The target was the large ribosomal subunit protein uL22 from Spirochaetales.

Target sequence: MLVNRRYTAKGKNLPSSPKKVRPIADNIRGESYIKAIAVLCSMPNKGAKLLEKVVKSAASNAMYHNKNLSEDMIFVKTVMVDDGRRRKKIWPRARGRADRLVNRNCHIFVEVDEKKDIKG

Starting minibinder sequence: SEIDEEVENILYMIRYALDDAKEEKRPRINVWVSVDEDAQYVIDTVIDFLEKDEEVESVKKKDNEIYIKLR

Modelled complex:
């Protein structure tokens, strides 16, 4: 039985560097799902948009697996960022600038959980 | 067999990263894990388990980043 009691999701090979995503992940760890989404939606960068999608996926998975959960009962528990594969291209563009650039991707893993003391 | 649930969840996610690295033929994984400042023992415990894994050559930690070298 591998009933996934982990409320998780991942985004694979997302087109943002791990360095850009890490500080964003720190801002939302431990926050309620609703607040985390509000923060991510307000941020004008691609890493925040990508992280938002993964967080939403984790929450959707949690609510699918536990029908008693609603968005206001969920918080962001863990965010993990893997460097992923670097897409390296050799293109001899202009002289003078030897090589150039490696497009950096990342894999983002998010776990959400029920707020421990939510109900009162 | 008394793995803290939090350790188990992080190890579970790291296995996805290991699988991705094997599929992508990467010899190393740099995994950043966001945990509370007072939860560093969780990362230390995760590292202890990884060091015993047959597929893992070495593991190092810097702050919240775990550097894993594969065999």
């Amino acid at each position: 039985m591998l009933v996934n009691r982990r409320y998780t999701a991942k985004g694979k090979n997302l087109p943002s560097s791990p360095k850009k995503v890490r500080p964003i992940a720190d801002n939302i760890r431990g926050e309620s799902y609703i607040k985390a989404i509000a923060v991510l939606c307000s941020m004008p960068n691609k890493g925040a948009k990508l992280l938002e999608k993964v967080v939403k996926s984790a929450a959707s998975n949690a609510m699918y697996h536990n029908k008693n959960l609603s968005e206001d009962m969920i918080f962001v528990k863990t965010v993990m960022v893997d460097d992923g594969r670097r897409r390296k291209k050799i293109w001899p563009r202009a002289r003078g600038r030897a090589d150039r650039l490696v497009n950096r991707n990342c894999h983002i893993f998010v776990e959400v959980d029920e707020k421990k003391d939510i109900k009162g | 067999s008394e793995i803290d649930e939090e350790v188990e969840n992080i190890l579970y996610m790291i296995r996805y990263a290991l699988d991705d690295a094997k599929e992508e033929k990467r010899p190393r994984i740099n995994v950043w894990v966001s945990v509370d400042e007072d939860a560093q023992y969780v990362i230390d415990t995760v590292i202890d388990f990884l060091e015993k894994d047959e597929e893992v050559e070495s593991v190092k930690k810097k702050d919240n980043e775990i550097y894993i070298k594969l065999r």

All structures and effects on binding described here came from computation, and none was measured in an experiment.

The first design combined Y12G and S34V and was predicted to weaken binding relative to the start. In the starting binder, Tyr12 on the first helix lay against target Arg6, while Ser34, in the loop after the first strand, touched target Arg29 and paired its backbone with target Val79. The edited binder could not be placed reliably on the target. Glycine removes the aromatic ring and tends to loosen helices, and valine puts a branched hydrocarbon where a hydroxyl was, so either edit could have been responsible. The start remained the running best.

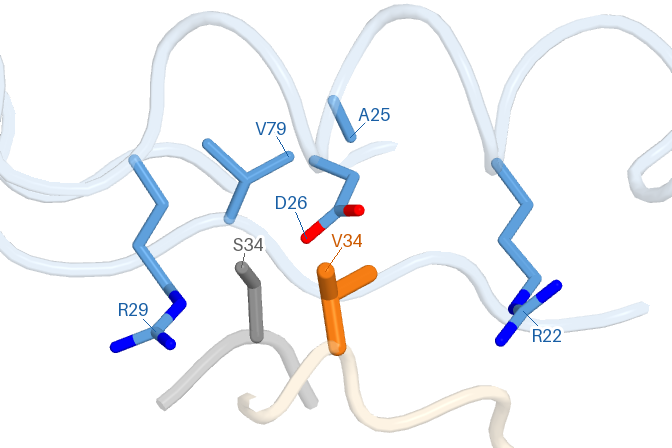
S34V is shown with target Arg22, Ala25, Asp26, Arg29 and Val79, with the old side chain in gray, the new one in orange and target residues in blue. Dashes in these pictures mark polar contacts in a single prediction; the text follows the consensus of the predictions, so the two can differ.

W32Y left predicted binding about the same. Binder Trp32, on the first strand, had rested against target Arg22, Ala25, Asp26 and Val81. The smaller tyrosine ring packed only with Arg22 and Asp26, but it added a hydrogen bond to Asp26 and preserved the backbone pairing with Val81. The polar contact may have made up for the lost packing. Tryptophan was retained.

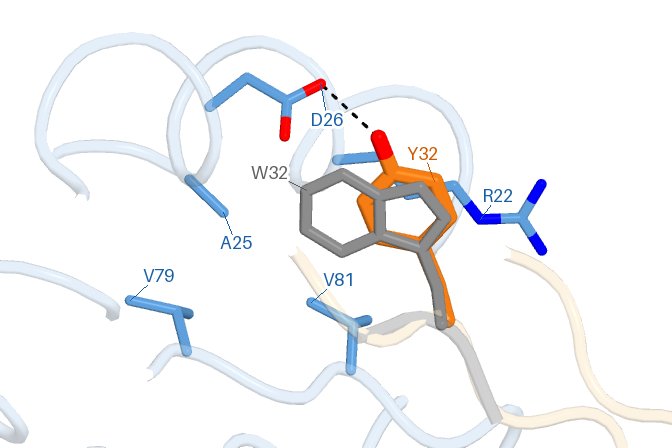
W32Y is shown among target Arg22, Ala25, Asp26, Val79 and Val81.

S34Q, made alone, was predicted to weaken binding. No dependable model of the complex emerged, so the new contacts were unknown. Binder Ser34 sat where the two backbones met, at target Val79, and a long glutamine may have been hard to accommodate so close to the target. The edit was dropped.

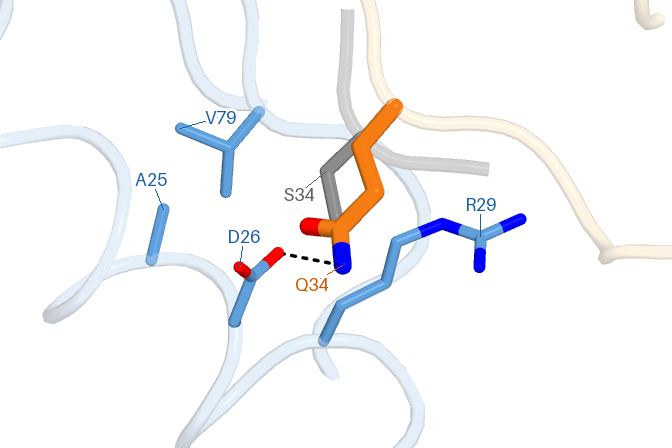
S34Q is shown beside target Ala25, Asp26, Arg29 and Val79.

The next design, N30H, was predicted to strengthen binding. On the binder's first strand, His30 did what Asn30 had done, pairing backbones with target Asp83, making a further hydrogen bond to it and packing against it. These unchanged contacts did not explain the gain, although an imidazole ring is a reasonable partner for a carboxylate. Among the shifts elsewhere, binder Glu5 gained a salt bridge to target Lys77 and binder Arg26 reached target Arg85, while binder Ile14 and Ala17 lost some packing. This design became the running best.

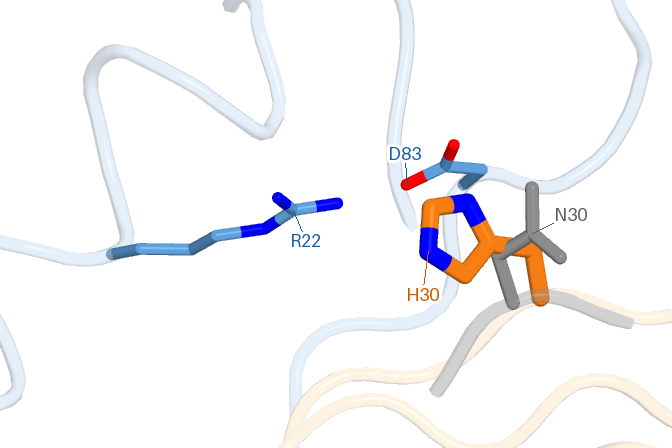
N30H is shown with target Arg22 and Asp83.

Adding N9S was predicted to strengthen binding greatly. Binder Asn9, on the first helix, had hydrogen-bonded to target Arg6 and Glu111, and serine kept only the bond to Glu111. Target Arg6 now formed a salt bridge with binder Glu5, while binder Tyr12 and Met13 gained packing against target Thr8 and Val110, respectively. The shorter side chain may have let the helix settle against the target's sheet and freed Arg6 for a charged partner. N9S was carried forward with N30H.

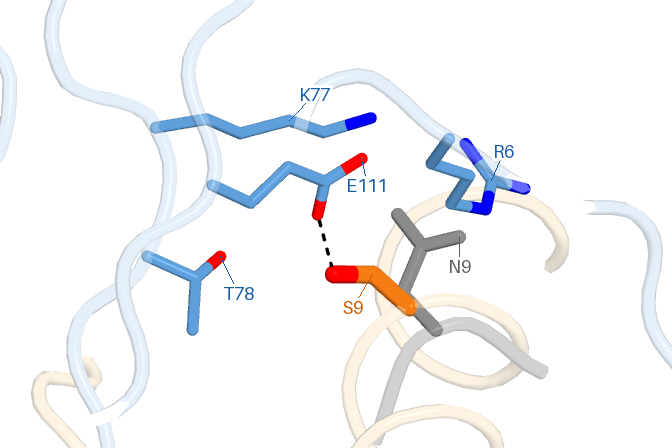
N9S is shown near target Arg6, Lys77, Thr78 and Glu111.

Together, V31M and S34V were predicted to weaken binding severely. Met31, on the binder's first strand, touched target Met80 and Asp82, as valine had. Binder Val34 gained contact with target Ala25 and Asp26 and a backbone hydrogen bond to target Arg29. However, it lost both the backbone pairing with target Val79 and the bond that the serine hydroxyl made to that backbone in the running best. Fraying of the strand pairing was a plausible cause, though the two edits could not be separated. Neither was kept.

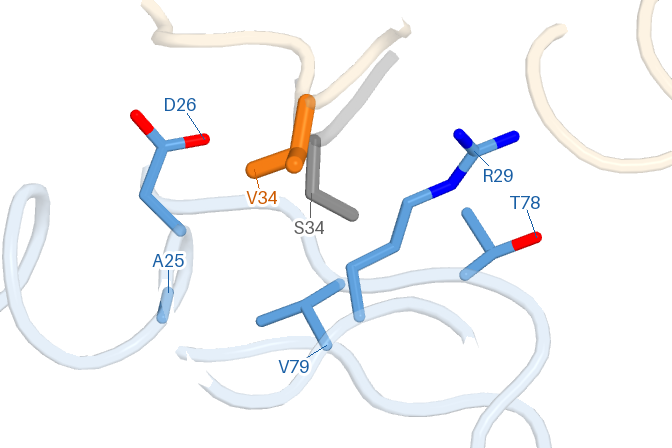
S34V is shown with target Ala25, Asp26, Arg29, Thr78 and Val79.

For R26Y, the prediction was a large weakening of binding. Arg26, in the binder loop following the first helix, had formed a salt bridge with target Asp82 and lain along target Gly84 and Arg85. Tyrosine preserved the packing but could not supply the charge. Nearby, the links from binder Glu23 to target Lys12 and from binder Glu24 to target His107 also disappeared. The arginine therefore seemed to anchor this end of the helix, and it stayed.

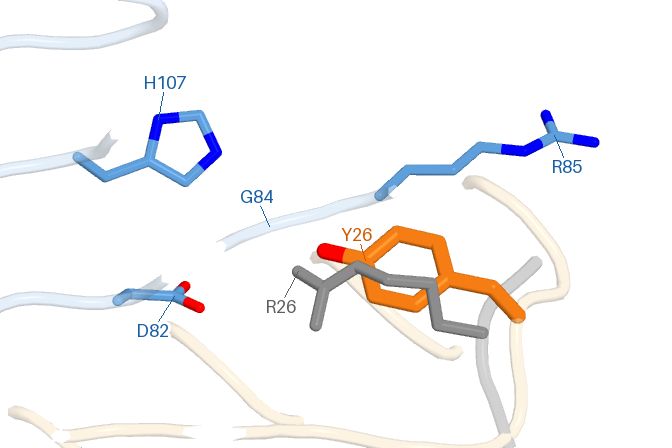
R26Y is shown beside target Asp82, Gly84, Arg85 and His107.

The design carrying M13L and S34V was predicted to weaken binding sharply. On the binder's first helix, Leu13 kept methionine's contacts with target Thr78, Met80 and Phe109 but no longer reached Val110 or Glu111. Binder Val34 held the backbone pairing with target Val79 this time, yet lost serine's packing and side-chain hydrogen bond there. The missing hydroxyl was common to all three designs with S34V, which cast suspicion on that edit without isolating it. The running best was unchanged.

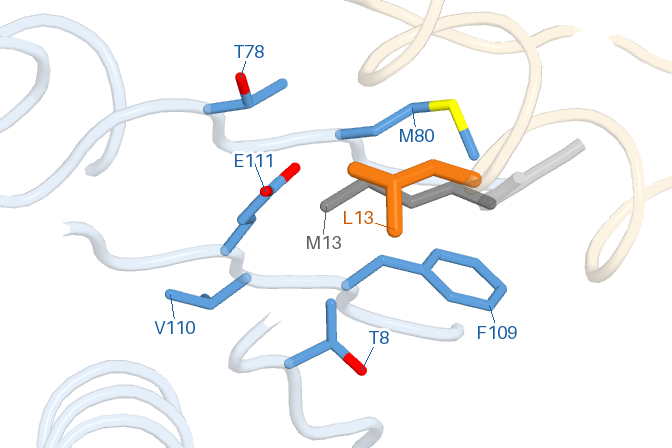
M13L is shown among target Thr8, Thr78, Met80, Phe109, Val110 and Glu111.

E2P made no appreciable difference to predicted binding. Neither glutamate nor proline had a lasting contact with the target from this position near the binder's N-terminus. The salt bridge between binder Glu5 and target Arg6 was lost, which suggested that it was not essential by itself. The edit was not adopted.

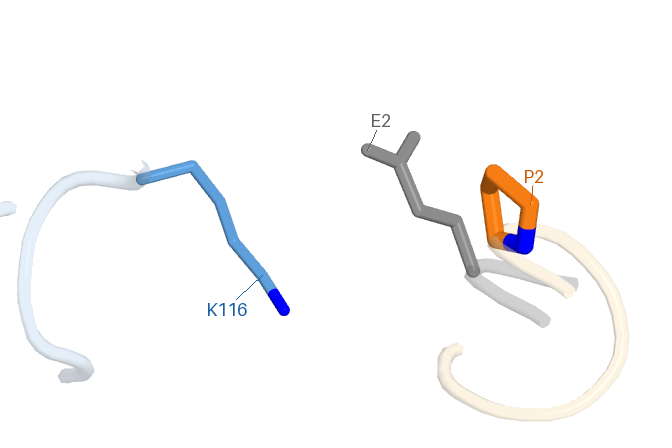
E2P is shown with target Lys116.

Pairing E2G with V31N was predicted to weaken binding greatly, and the binder found no convincing position on the target. Binder Glu2 had lacked a steady partner, whereas binder Val31 had packed against target Met80 and Asp82. V31N was thus the likelier cause, since it put a polar amide beside a methionine and removed a residue well suited to strands, but it was not tested alone. Both edits were discarded.

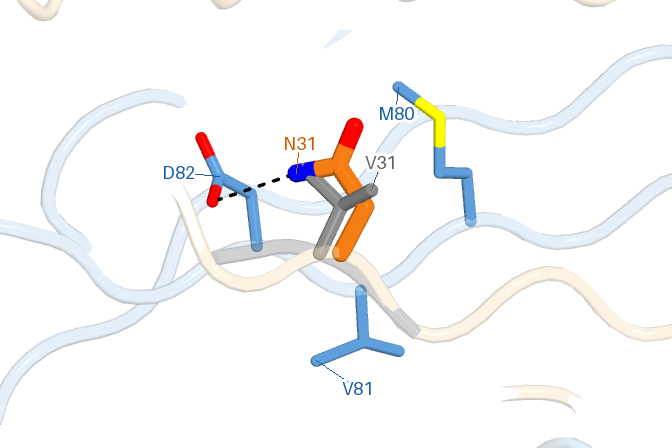
V31N is shown next to target Met80, Val81 and Asp82.

With E24M and E65Q, binding was again predicted to weaken by a wide margin. Binder Glu24, late in the first helix, had hydrogen-bonded to target His107, and binder Glu65, on the third strand, had formed a salt bridge with target Arg22. Each edit removed a carboxylate that had a partner, but the resulting complex was too uncertain to show which loss mattered. Both glutamates were retained.

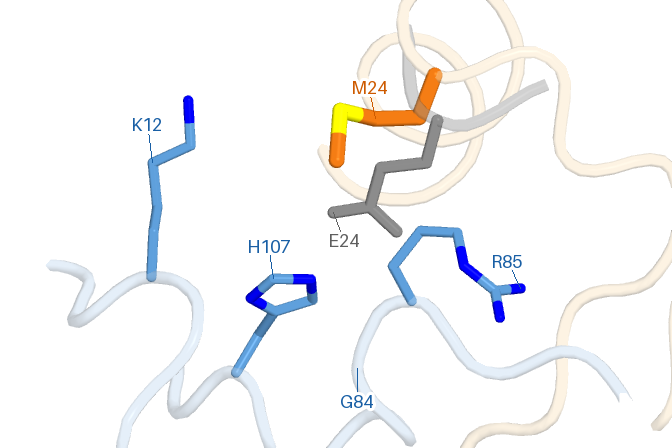
E24M is shown with target Lys12, Gly84, Arg85 and His107.

V35I was predicted to leave binding essentially unchanged. This binder loop residue only grazed target Arg29 as either valine or isoleucine, so the extra carbon apparently found nothing to fill. Valine stayed in the running best.

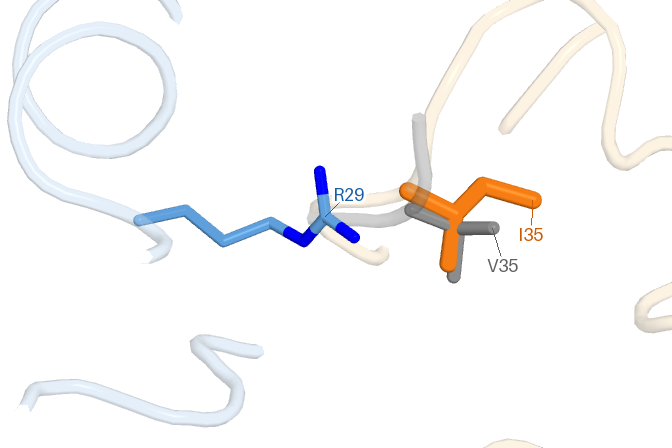
V35I is shown near target Arg29.

The combination of M13L and D20M was predicted to strengthen binding. Binder Asp20, on the first helix, had formed salt bridges with target Lys10 and Lys12, but it also sat near the like charge of target Asp82. Methionine gave up those bridges, removed the repulsion and packed against target Lys12, His107 and Phe109. Binder Leu13 lay on target Thr8, Thr78, Met80 and Phe109. Along the same helix, Ser9 and Tyr16 gained hydrogen bonds to target Thr78 and Thr8, respectively, and Ile14 regained contact with target Met80.

A more continuous nonpolar helix face probably suited this sheet better than exposed salt bridges, which compete with water. Neither edit could be credited alone, though the result showed that leucine could be accommodated at binder position 13. Both joined the running best.

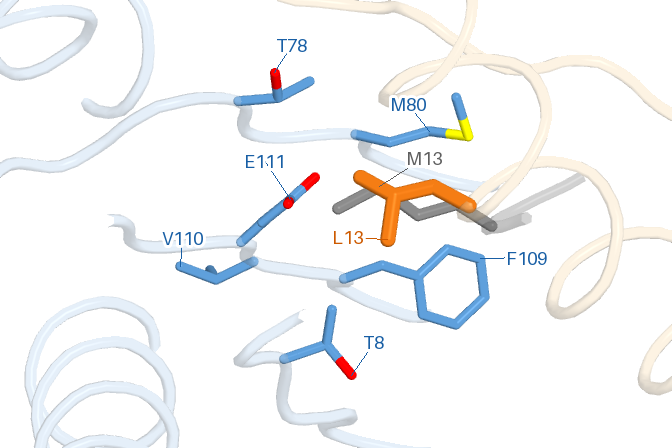
M13L is shown against target Thr8, Thr78, Met80, Phe109, Val110 and Glu111.

A17E was predicted to weaken binding drastically. Binder Ala17, on the first helix, had made only glancing contact with target Asp82 and Phe109, and the glutamate design yielded no trustworthy complex. A larger, negative side chain would probably have crowded this space and repelled Asp82, so light contact did not necessarily mean room to grow. Alanine was kept.

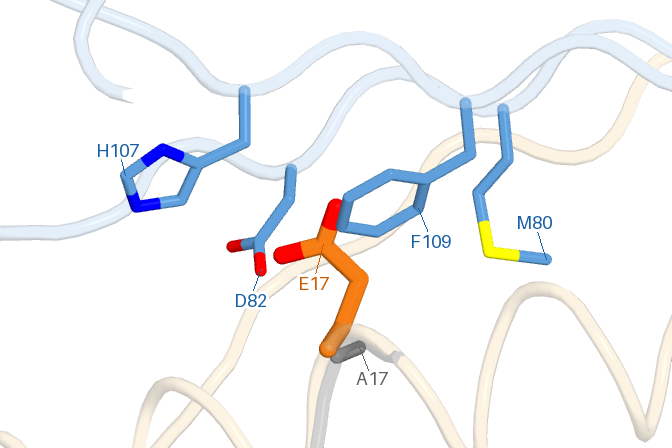
A17E is shown laid onto the earlier design's pose, with target Met80, Asp82, His107 and Phe109.

On its own, E24M was predicted to weaken binding substantially. Binder Glu24 had packed against target Arg85 and hydrogen-bonded to target His107. Methionine instead lay against target Lys12 and His107, and binder Arg26 took up a hydrogen bond to the histidine. At the helix's other end, binder Glu5 lost its salt bridge to target Arg6 and its packing with target Lys77, hinting at a wider shift. The basic surroundings of binder position 24 appeared to favor a carboxylate over nonpolar packing, and the edit was rejected.

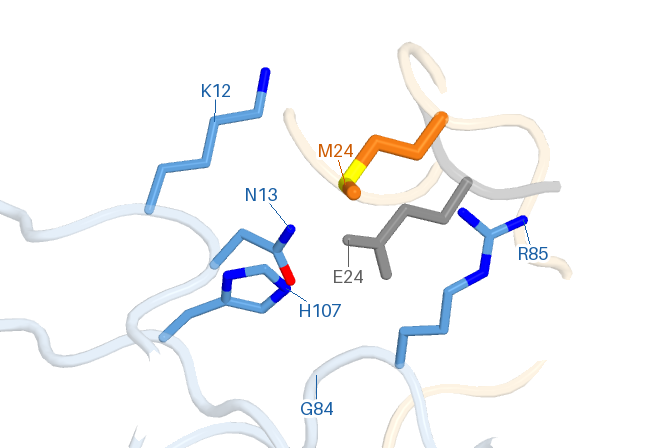
E24M is shown among target Lys12, Asn13, Gly84, Arg85 and His107.

A design with Y12E and M20S was predicted to weaken binding. Binder Tyr12 had covered target Arg6 and Thr8, whereas glutamate touched only Arg6 and formed no salt bridge with it. Binder Ser20 scarcely reached target Lys12 and Phe109 and lost methionine's contact with His107. Both edits thinned the helix's packing, and a new salt bridge from binder Glu6 to target Arg29 evidently did not compensate. Neither was carried forward.

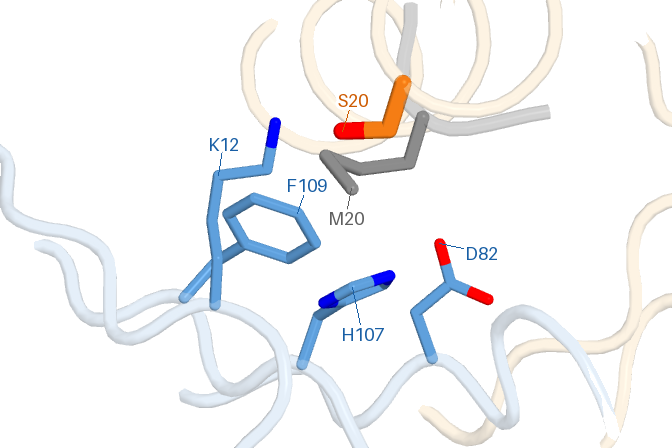
M20S is shown with target Lys12, Asp82, His107 and Phe109.

L13K was predicted to weaken binding markedly, leaving no well-defined bound arrangement. Binder Leu13 had nestled among target Thr8, Thr78, Met80 and Phe109. Lysine would presumably have buried a charge in this largely nonpolar patch, at the cost of stripping away its water. Leucine remained.

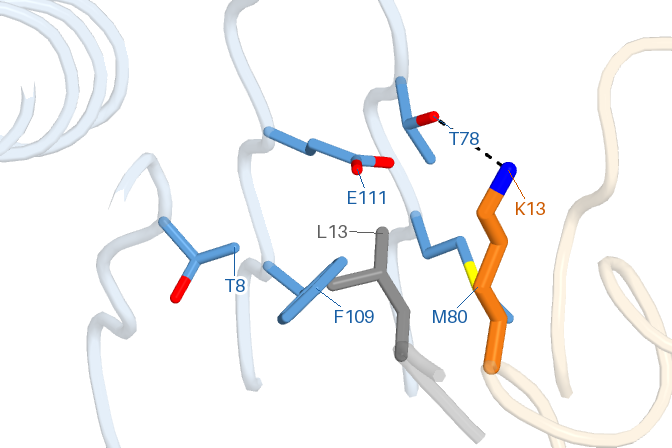
L13K is shown near target Thr8, Thr78, Met80, Phe109 and Glu111.

The best design overall carried N9S, M13L, D20M and N30H, and was predicted to bind far more strongly than the start, with a confidently modelled interface.

Final sequence: SEIDEEVESILYLIRYALDMAKEEKRPRIHVWVSVDEDAQYVIDTVIDFLEKDEEVESVKKKDNEIYIKLR

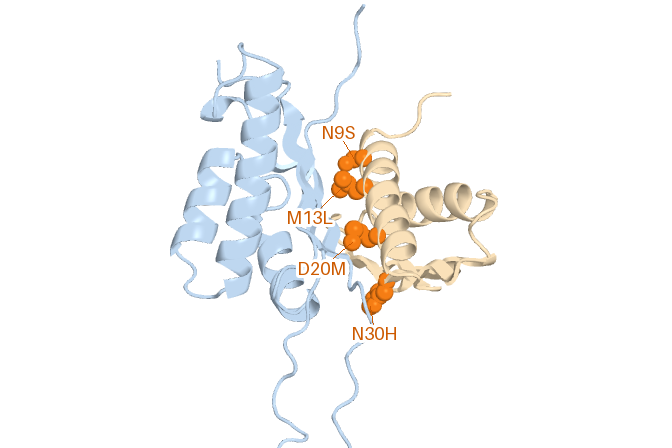
The whole final complex is shown with the target in pale blue, the binder in pale orange and the side chains changed by N9S, M13L, D20M and N30H as orange spheres.

Taken together, the predictions favored a binder that paired a strand with the target's backbone at Val79, Val81 and Asp83 and laid a helix across target Met80 and Phe109. Along the binder's strand and adjoining loop, they favored histidine at 30, nonpolar valines at 31 and 33 against target Met80, either tryptophan or tyrosine at 32, and a small, hydrogen-bonding serine at 34. On the helix, they favored a short polar residue at 9, a small one at 17 and nonpolar side chains at 13 and 20, with tyrosines at 12 and 16 supplying further packing.

Around this core, the predictions favored keeping binder Arg26 opposite target Asp82 and binder Glu24 beside target His107 and Arg85. They argued against exchanging either for an uncharged packing residue, introducing charge at binder position 13 or 17, or enlarging Ser34. Less certainly, because the edits came in pairs, they also disfavored a polar residue at 31 and smaller side chains at 12 and 20.